Mutating an antibody Fv against a CATRA-associated small protein

The target is a CATRA-Associated Small Protein domain-containing protein from Micromonosporaceae: MDLPGSWDYETVQDAVDVLQDLVLWEMSTQRWEHVAAILGRIDAALGARDADELRQAVAELEISGPVRILRIGGKTVTGVPQPVLDLRNTLVHKLTPERRNAPEDDRGRQQPR

The starting Fv, with heavy (HC) and light (LC) chains each numbered sequentially: VH: QVQLVQSGAEVKKPGSSVKVSCKASGGSISHRPLSWVRQAPGQGLEWMGWILILIGTTNYAQKFQGRVIITADESSNTAYMELNSLKSEDTAVYYCAKYEKSRSRILPGRPSYFLAIWGQGTMVTVSS VL: DIVLTQTPLSLPVSLGDQASISCRSSQSLLDGEGINNLHWYLQKPGQSPKLLIYKNSNRASGVPDRFSGSGSGTDFTLKISRVEAEDLGVYFCSQATDDYTETFGAGTKLELK

Structure prediction before any mutation:
């Protein structure tokens, strides 16, 4: 998926970074529900090509996870739920260029070596 | 490189308020938390709170909850810290500082956040 | 509720000495990825604090290699192999919690005998 020319590439890099990190998060069910809602906002912003909403949703995601993996307390925490992981994987795919996987032959040039 | 420039020194009476500004140049500060840290004379560093300007979210240290207000004006790339009901023990240098995170991919995992860029400090003196 | 305890609070030295500064945390700062999330700052006389070392052992840009950080878990050491005049000031260790709440040690003043 190609991003609009007005999009901030720093925001896209931040999105990929936090999406890669969240697979390591351990949080309560309530916090995972909040994260899932933010991922939905990111998906909607990408589909609508809404750069301002993308920037805001990514920023909110960055402050929604733990800074440290270990927490003290009796709260029940889990790793990433499967529905969140599925959406996260979809978003990573949408945010990374696909053209690097294209066959080489359609460019009209062949490189020996 | 982002640079943070703070407003000048202030002398205040007990019971009054102070509002310190922190203007950034050389880059936006809206997408990372920006903290306020103070240092009483001869003392260590004390974290007061942060703001994430882009979404307007704040987090205050419990000690300052109810007395500190951190705000920002994104259009001027400026953050503000207001401390109310001043007492003599609030005499300190007040710093703004911007968080950065590690983007290293060698060690996968959560980013570490640290205060990489500091303003020059603003001396606030509370005396009668 | 993490407490960082620095020792010594004052460290008199001669130029050219080795110096060692200790920081002990009330809880482990080692995350699940094996990263120690402890940072060191230097505040030179009359200046604002500046980042010296992040993630225990990584020198910030422009920091000479005479500075090194070591330790793990709860016990950390900052070493200066040969103290120079520009190294004088107060050294703080720090850590951040899940919500970016910062905790600082009380500081160690490196000063001439």
């Amino acid at each position: 998926m190609d991003l609009p020319g007005s999009w901030d590439y720093e925001t896209v890099q931040d999105a990929v970074d936090v999406l890669q990190d969240l697979v390591l998060w351990e949080m309560s069910t309530q916090r995972w529900e909040h994260v899932a809602a933010i991922l939905g906002r990111i998906d909607a912003a990408l589909g609508a090509r809404d750069a301002d909403e993308l920037r805001q949703a990514v920023a909110e995601l960055e402050i929604s996870g733990p800074v440290r993996i270990l927490r003290i307390g009796g709260k029940t925490v889990t790793g990433v739920p499967q529905p969140v992981l599925d959406l996260r994987n979809t978003l990573v795919h949408k945010l990374t260029p696909e053209r690097r996987n294209a066959p080489e032959d359609d460019r009209g040039r062949q490189q020996p070596r | 490189q982002v640079q943070l420039v703070q407003s000048g020194a202030e002398v205040k009476k007990p019971g009054s308020s102070v509002k310190v500004s922190c203007k950034a140049s050389g880059g936006s500060i809206s997408h990372r938390p920006l903290s306020w840290v103070r240092q009483a004379p001869g003392q260590g560093l004390e974290w007061m709170g942060w703001i994430l300007i882009l979404i307007g979210t704040t987090n205050y240290a419990q000690k300052f909850q109810g007395r500190v207000i951190i705000t920002a004006d994104e259009s001027s790339n400026t953050a503000y810290m207001e401390l109310n009901s001043l007492k003599s023990e609030d005499t300190a240098v007040y710093y703004c500082a911007k968080y950065e995170k590690s983007r290293s991919r060698i060690l996968p995992g959560r980013p570490s956040y640290f205060l990489a860029i500091w303003g020059q400090g603003t001396m606030v003196t509370v005396s009668s | 509720d993490i407490v960082l305890t620095q020792t010594p609070l004052s460290l008199p030295v001669s130029l050219g000495d080795q110096a060692s500064i200790s920081c002990r945390s009330s809880q482990s700062l080692l995350d699940g990825e094996g990263i120690n999330n402890l940072h060191w700052y230097l505040q030179k006389p009359g200046q604002s604090p500046k980042l010296l070392i992040y993630k225990n052992s990584n020198r910030a840009s422009g920091v000479p290699d005479r500075f090194s950080g070591s330790g793990s878990g709860t016990d950390f050491t900052l070493k200066i192999s040969r103290v120079e005049a520009e190294d004088l000031g107060v050294y703080f260790c720090s850590q951040a919690t899940d919500d970016y709440t910062e905790t600082f040690g009380a500081g160690t003043k490196l000063e001439l005998k």

Every structure here, and every verdict on whether binding rises, falls or holds, is computed rather than measured.

1. In the starting design, the first template, HC Leu54 in CDR-H2 rests against target Arg55 and Gln56, while LC Gly32 in CDR-L1 has no stable contact. Should HC p.Leu54Ile + LC p.Gly32Ile be considered a gain-of-binding variant? Yes, it is predicted to gain binding. Ile54 keeps the same partners, and Ile32 reaches target Leu70. The added hydrophobic contact may help, though neither mutation is tested alone. This variant becomes the template.

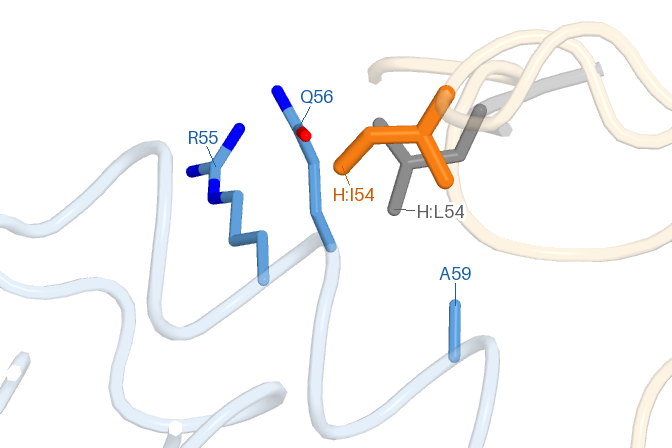
HC p.Leu54Ile beside target Arg55, Gln56 and Ala59, with the old side chain gray, the new one orange and target residues blue. Throughout, dashed lines are the polar contacts of just the one model drawn; only those that persist from model to model count as bonds in the text.

2. LC Asp31 in CDR-L1 lies against target Arg68. In what direction, if any, would LC p.Asp31Asn move binding? In neither; predicted binding stays about level. Asn31 still meets Arg68, suggesting that the negative charge matters little here. The template is unchanged.

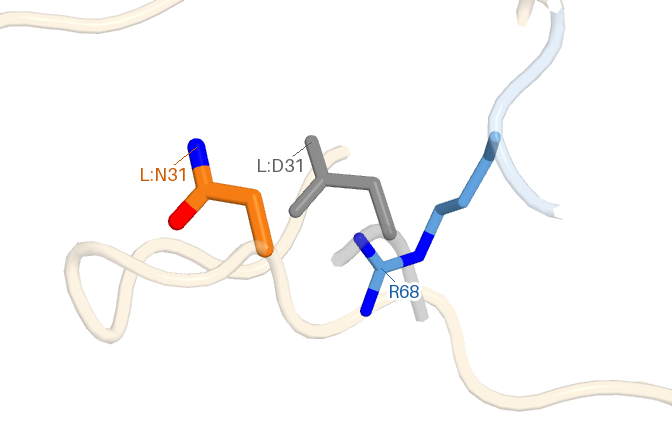
LC p.Asp31Asn with target Arg68.

3. LC Asp99 in CDR-L3 has no lasting contact with the target. Would LC p.Asp99Tyr bind any differently from the template? Yes, more strongly, by prediction. Tyr99 hydrogen-bonds to target Asp21 and leans on Glu62. The binder shifts, and HC Arg103 loses its salt bridges to target Asp14 and Asp17. A neutral ring that can donate a hydrogen bond probably suits this acidic surface better than another carboxylate. The mutation is carried forward.

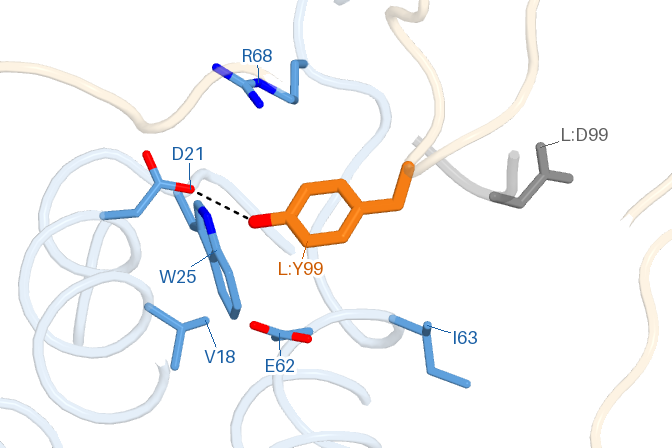
LC p.Asp99Tyr among target Val18, Asp21, Trp25, Glu62, Ile63 and Arg68.

4. LC Glu33 in CDR-L1 touches target Leu24. In CDR-L3, LC Thr97 forms a backbone-to-backbone hydrogen bond with target Arg68, and LC Tyr100 hydrogen-bonds to target Glu62 and contacts Ile63. Does LC p.Glu33Asn + p.Thr97Asp + p.Tyr100Phe improve complementarity? No, modelled binding worsens. The binder repositions, Asn33 and Asp97 hold no contact, and Phe100 only grazes target Ile63. Any of these losses could contribute, and the template stands.

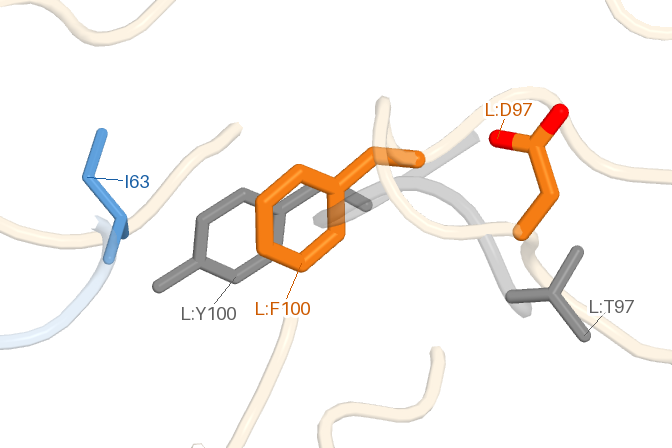
LC p.Tyr100Phe and p.Thr97Asp near target Ile63, with the old binder overlaid on the new pose.

5. HC Lys101 in CDR-H3 forms salt bridges with Asp14 and Asp17 on a target helix, and LC Thr97 bonds to the backbone of target Arg68. Is HC p.Lys101His + LC p.Thr97Asn a gain-of-binding variant? No, it is predicted to lose a great deal of binding. It cannot be placed reliably on the target, so its contacts are unknown. Histidine, shorter and mostly uncharged, is plausibly a poor partner for the aspartates, but the two mutations cannot be separated. Neither is kept.

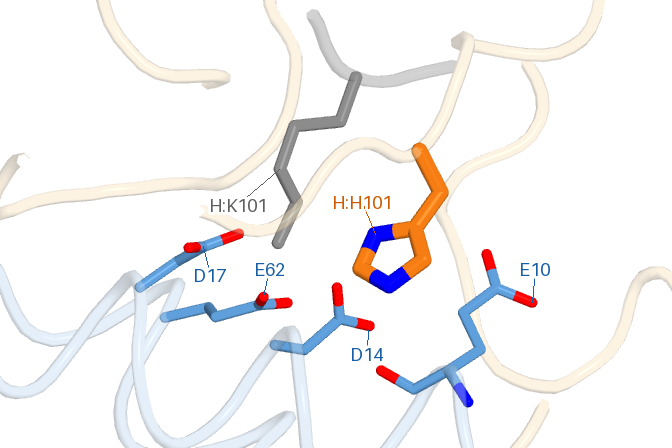
HC p.Lys101His near target Glu10, Asp14, Asp17 and Glu62, with the variant overlaid on the earlier pose.

6. The template's HC Lys101 still pairs with target Asp14 and Asp17. Which way, if any, would HC p.Lys101Arg move binding? Downward, in the prediction. Arg101 retains both salt bridges and adds one to target Glu62, but LC Tyr99 and Tyr100 lose their contacts with that glutamate. The bulkier group may disturb its neighbors, so charge alone seems insufficient. Lysine stays.

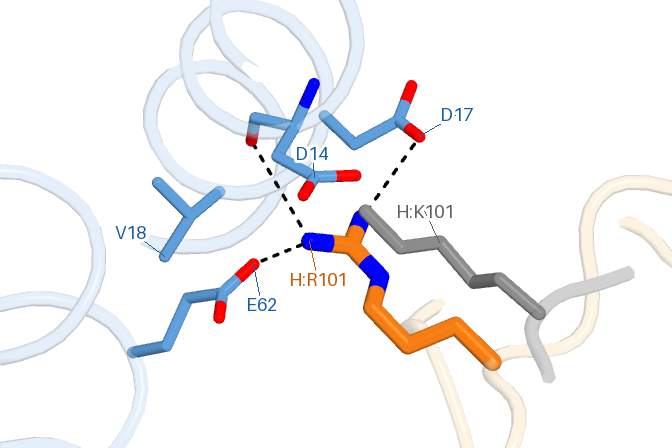
HC p.Lys101Arg with target Asp14, Asp17, Val18 and Glu62.

7. LC Leu30 in CDR-L1 makes no consistent target contact. Would LC p.Leu30Glu leave the Fv binding any differently? No, essentially the same binding is expected. Glu30 also finds no partner, which probably explains why so different a side chain is tolerated. The template keeps leucine.

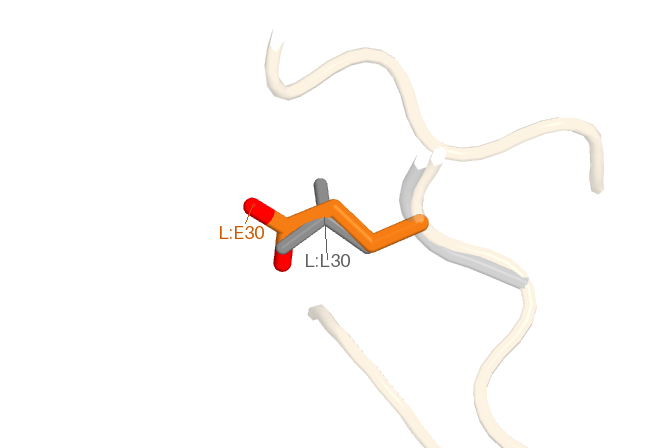
LC p.Leu30Glu, with the old binder overlaid on the new pose and no target residue near enough to draw.

8. HC Arg32 in CDR-H1 forms salt bridges with target Glu10, Asp14 and Glu62. HC Pro111 in CDR-H3 sits against target Asp21, and LC Thr97 bonds to target Arg68. Does HC p.Arg32Ser + HC p.Pro111Asp + LC p.Thr97Gly improve the fit? No, computed binding worsens. The pose changes, Ser32 and Asp111 lack steady partners, and Gly97 just brushes target Val67. Removing a positive charge and adding a negative one likely suits this acidic face poorly, although the Thr97 mutation may also contribute. The variant is set aside.

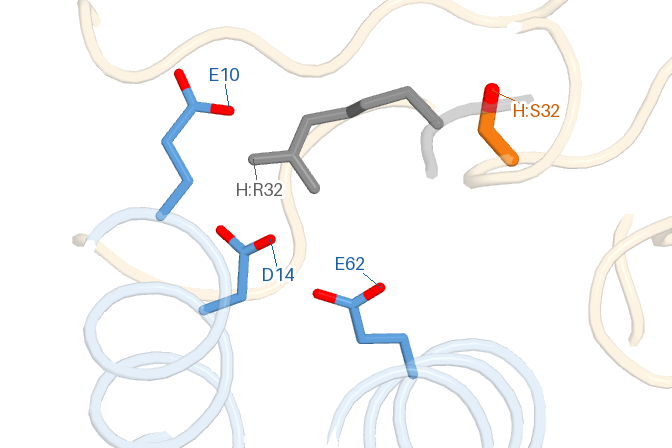
HC p.Arg32Ser with target Glu10, Asp14 and Glu62.

9. HC Arg105 in CDR-H3 has no stable target contact in the template. Should HC p.Arg105Lys count as a gain-of-binding variant? No, it is predicted to be neutral. Lys105 is just as unengaged and carries the same charge, so the target probably senses little difference. The template remains as it is.

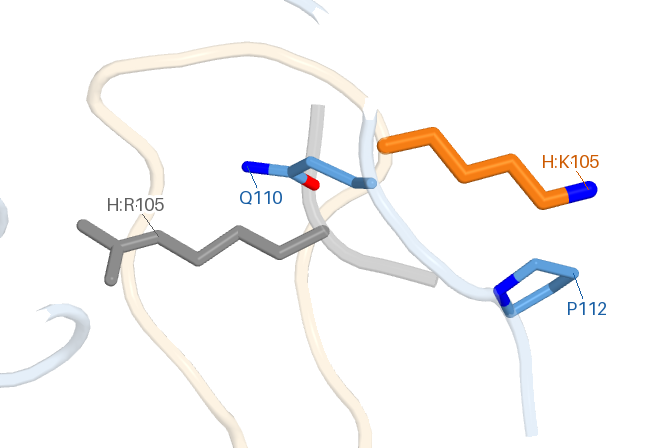
HC p.Arg105Lys near target Gln110 and Pro112, with the old binder overlaid on the new pose.

10. LC Asn37 in CDR-L1 only skims target Arg68. In what direction, if any, would LC p.Asn37Asp move binding? No clear direction; modelled binding stays put. Asp37 forms no salt bridge, and LC Tyr99 and Tyr100 lose hydrogen bonds to target Asp21 and Glu62. Aspartate may be too short to engage the arginine. It is not adopted.

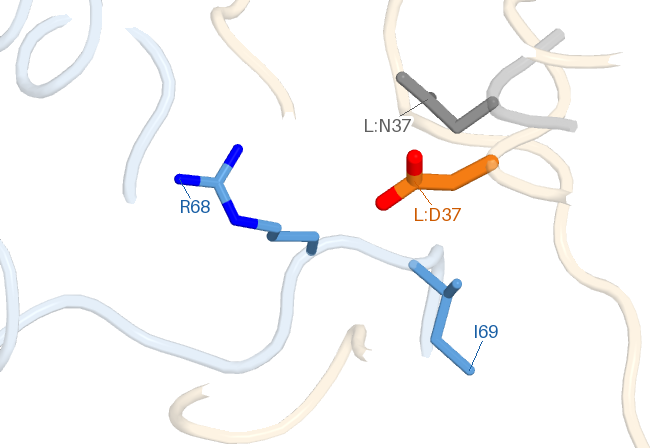
LC p.Asn37Asp beside target Arg68 and Ile69.

11. HC Ser102 in CDR-H3 has no steady partner, LC Asn37 skims target Arg68, and LC Tyr100 hydrogen-bonds to target Glu62 while touching Ile63. Would HC p.Ser102Thr + LC p.Asn37Tyr + LC p.Tyr100Phe bind any differently from the template? Yes, far more strongly, according to the prediction. Thr102 remains out of contact, Tyr37 lies against target Arg68, and Phe100 rests on target Glu62 and Ile63. LC Leu30 gains a backbone hydrogen bond with target Leu70. A large ring may reach the arginine where shorter side chains scarcely do, but credit belongs to the set, especially as Phe100 also appears in the weaker-modelled variant 4. All three enter the template.

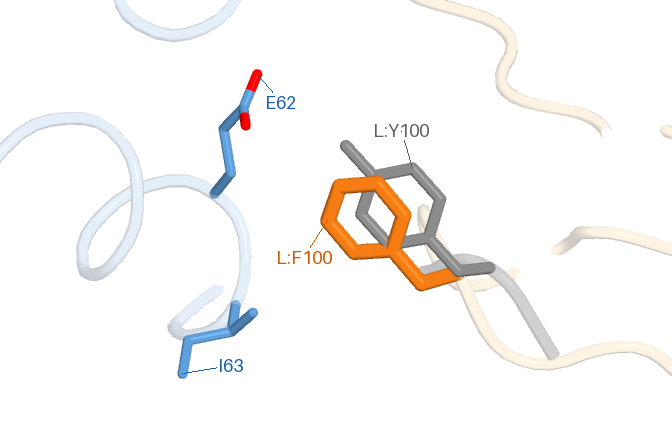
LC p.Tyr100Phe with target Glu62 and Ile63.

12. HC Arg110 in CDR-H3 forms a salt bridge with target Asp21 and touches Leu24 and the similarly charged Arg68. Does HC p.Arg110Gly improve complementarity? No, predicted binding is about unchanged. Gly110 hardly reaches the target, while LC Tyr99 gains a hydrogen bond to target Trp25. Relief of repulsion from Arg68 may offset the lost salt bridge. The template retains arginine.

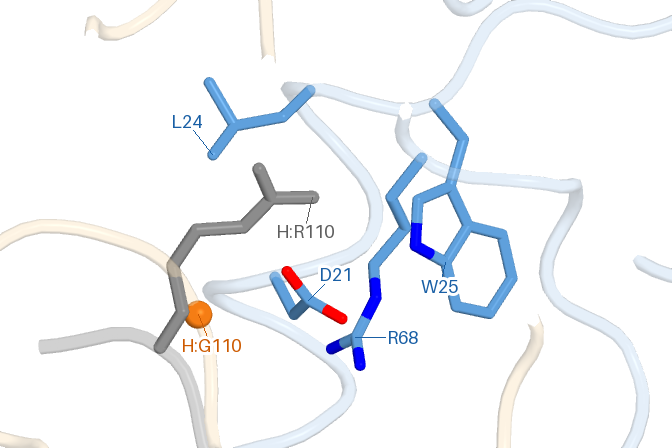
HC p.Arg110Gly with target Asp21, Leu24, Trp25 and Arg68.

13. LC Thr97 now hydrogen-bonds with target Arg68 through the backbone and nestles against Ile69, both in a target loop. Is LC p.Thr97Asp a gain-of-binding variant? No, it is computed to lose binding. The binder shifts, and Asp97 makes only glancing contact with Arg68, despite their opposite charges. Threonine's branched side chain may hold CDR-L3 in shape for backbone pairing, which would also fit variants 4, 5 and 8. Threonine stays.

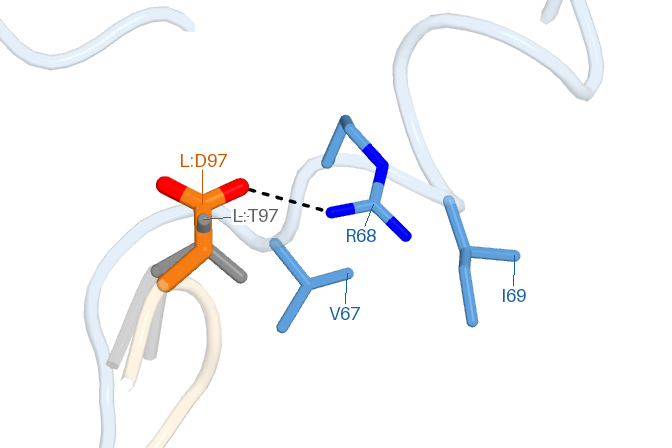
LC p.Thr97Asp beside target Val67, Arg68 and Ile69.

14. HC Ile55 in CDR-H2 presses on Ala59 and Glu60 of a target helix. Which way, if any, would HC p.Ile55Ser move binding? Upward, by prediction. Ser55 touches only Glu60, but HC Leu52 gains contact with target Glu60, HC Pro33 meets target Ile63, and HC Arg32 forms a salt bridge with target Glu62. A small polar residue may let the heavy chain settle more snugly, though a few contacts elsewhere are lost. This variant becomes the template.

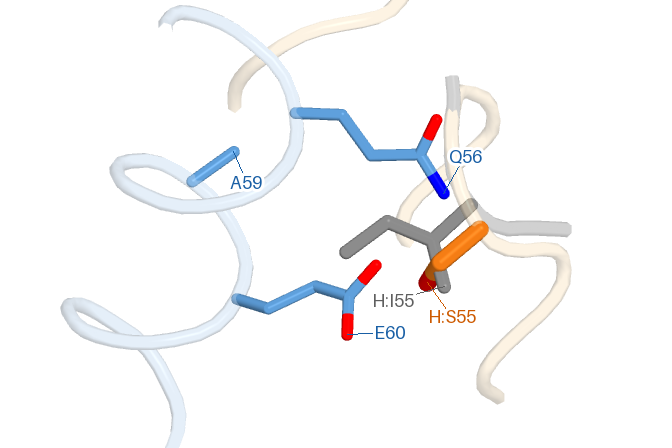
HC p.Ile55Ser with target Gln56, Ala59 and Glu60.

15. In CDR-L3, LC Ala96 and Thr97 both make backbone hydrogen bonds to target Arg68, and Thr97 also touches target Ile69. Would LC p.Ala96Leu + p.Thr97Asp bind any differently? Yes, it is expected to bind more weakly. Leu96 meets target Val67, but the pose moves and both positions lose their bonds to Arg68. Asp97 alone is already unfavorable in variant 13, so the effect of leucine is uncertain. Neither mutation is kept.

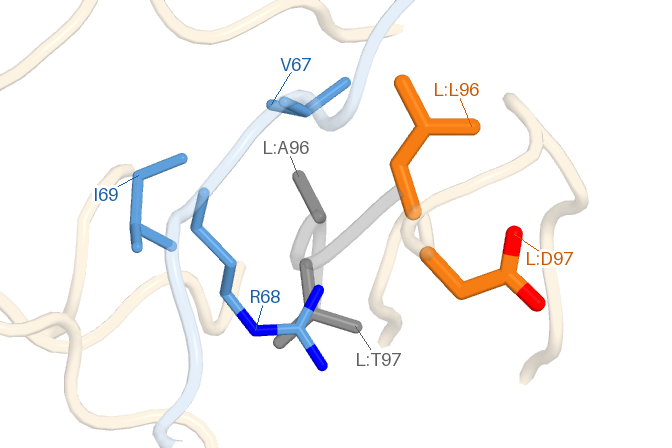
LC p.Thr97Asp and p.Ala96Leu beside target Val67, Arg68 and Ile69.

The best design overall is variant 14, with a confidently modelled interface and far stronger predicted binding than the starting Fv. It carries HC p.Leu54Ile + p.Ile55Ser + p.Ser102Thr and LC p.Gly32Ile + p.Asn37Tyr + p.Asp99Tyr + p.Tyr100Phe.

Its sequence is: VH: QVQLVQSGAEVKKPGSSVKVSCKASGGSISHRPLSWVRQAPGQGLEWMGWILIISGTTNYAQKFQGRVIITADESSNTAYMELNSLKSEDTAVYYCAKYEKTRSRILPGRPSYFLAIWGQGTMVTVSS VL: DIVLTQTPLSLPVSLGDQASISCRSSQSLLDIEGINYLHWYLQKPGQSPKLLIYKNSNRASGVPDRFSGSGSGTDFTLKISRVEAEDLGVYFCSQATDYFTETFGAGTKLELK

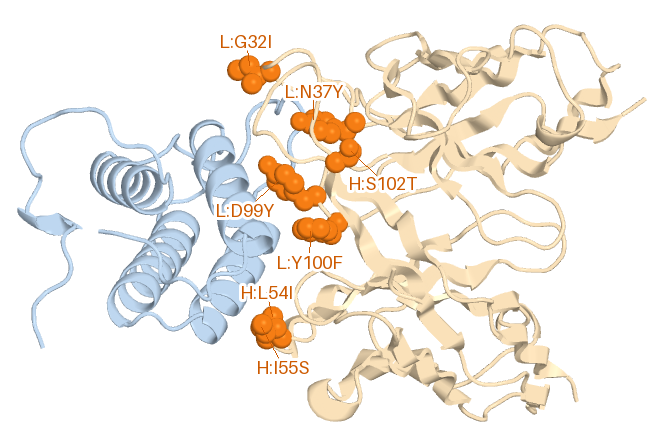
The whole final complex, with the target pale blue, the binder pale orange and side chains that differ from the start as orange spheres.

The predictions favor a binder that meets the target's acidic Asp14, Asp17 and Glu62 with positive side chains, here HC Arg32, Lys101 and Arg103, with lysine preferred to arginine at 101. Target Ile63 takes a largely nonpolar cover from HC Pro33, Trp50 and Leu52 and LC Phe100, while small, polar HC Ser55 suits the edge by target Glu60. Tyrosine at LC 99 supplies hydrogen bonds to target Asp21 and Trp25. Target Arg68 is best held by backbone bonds from LC Ala96 and Thr97, with LC Tyr37 alongside, though the support for Tyr37 and Phe100 comes only from a combined variant.

The predictions discourage replacing LC Thr97 or HC Lys101, and leaving an acid at LC 99. They show no benefit from aspartate near target Arg68, and little sensitivity to the mutations tried at LC 30, LC 31, HC 105 and HC 110.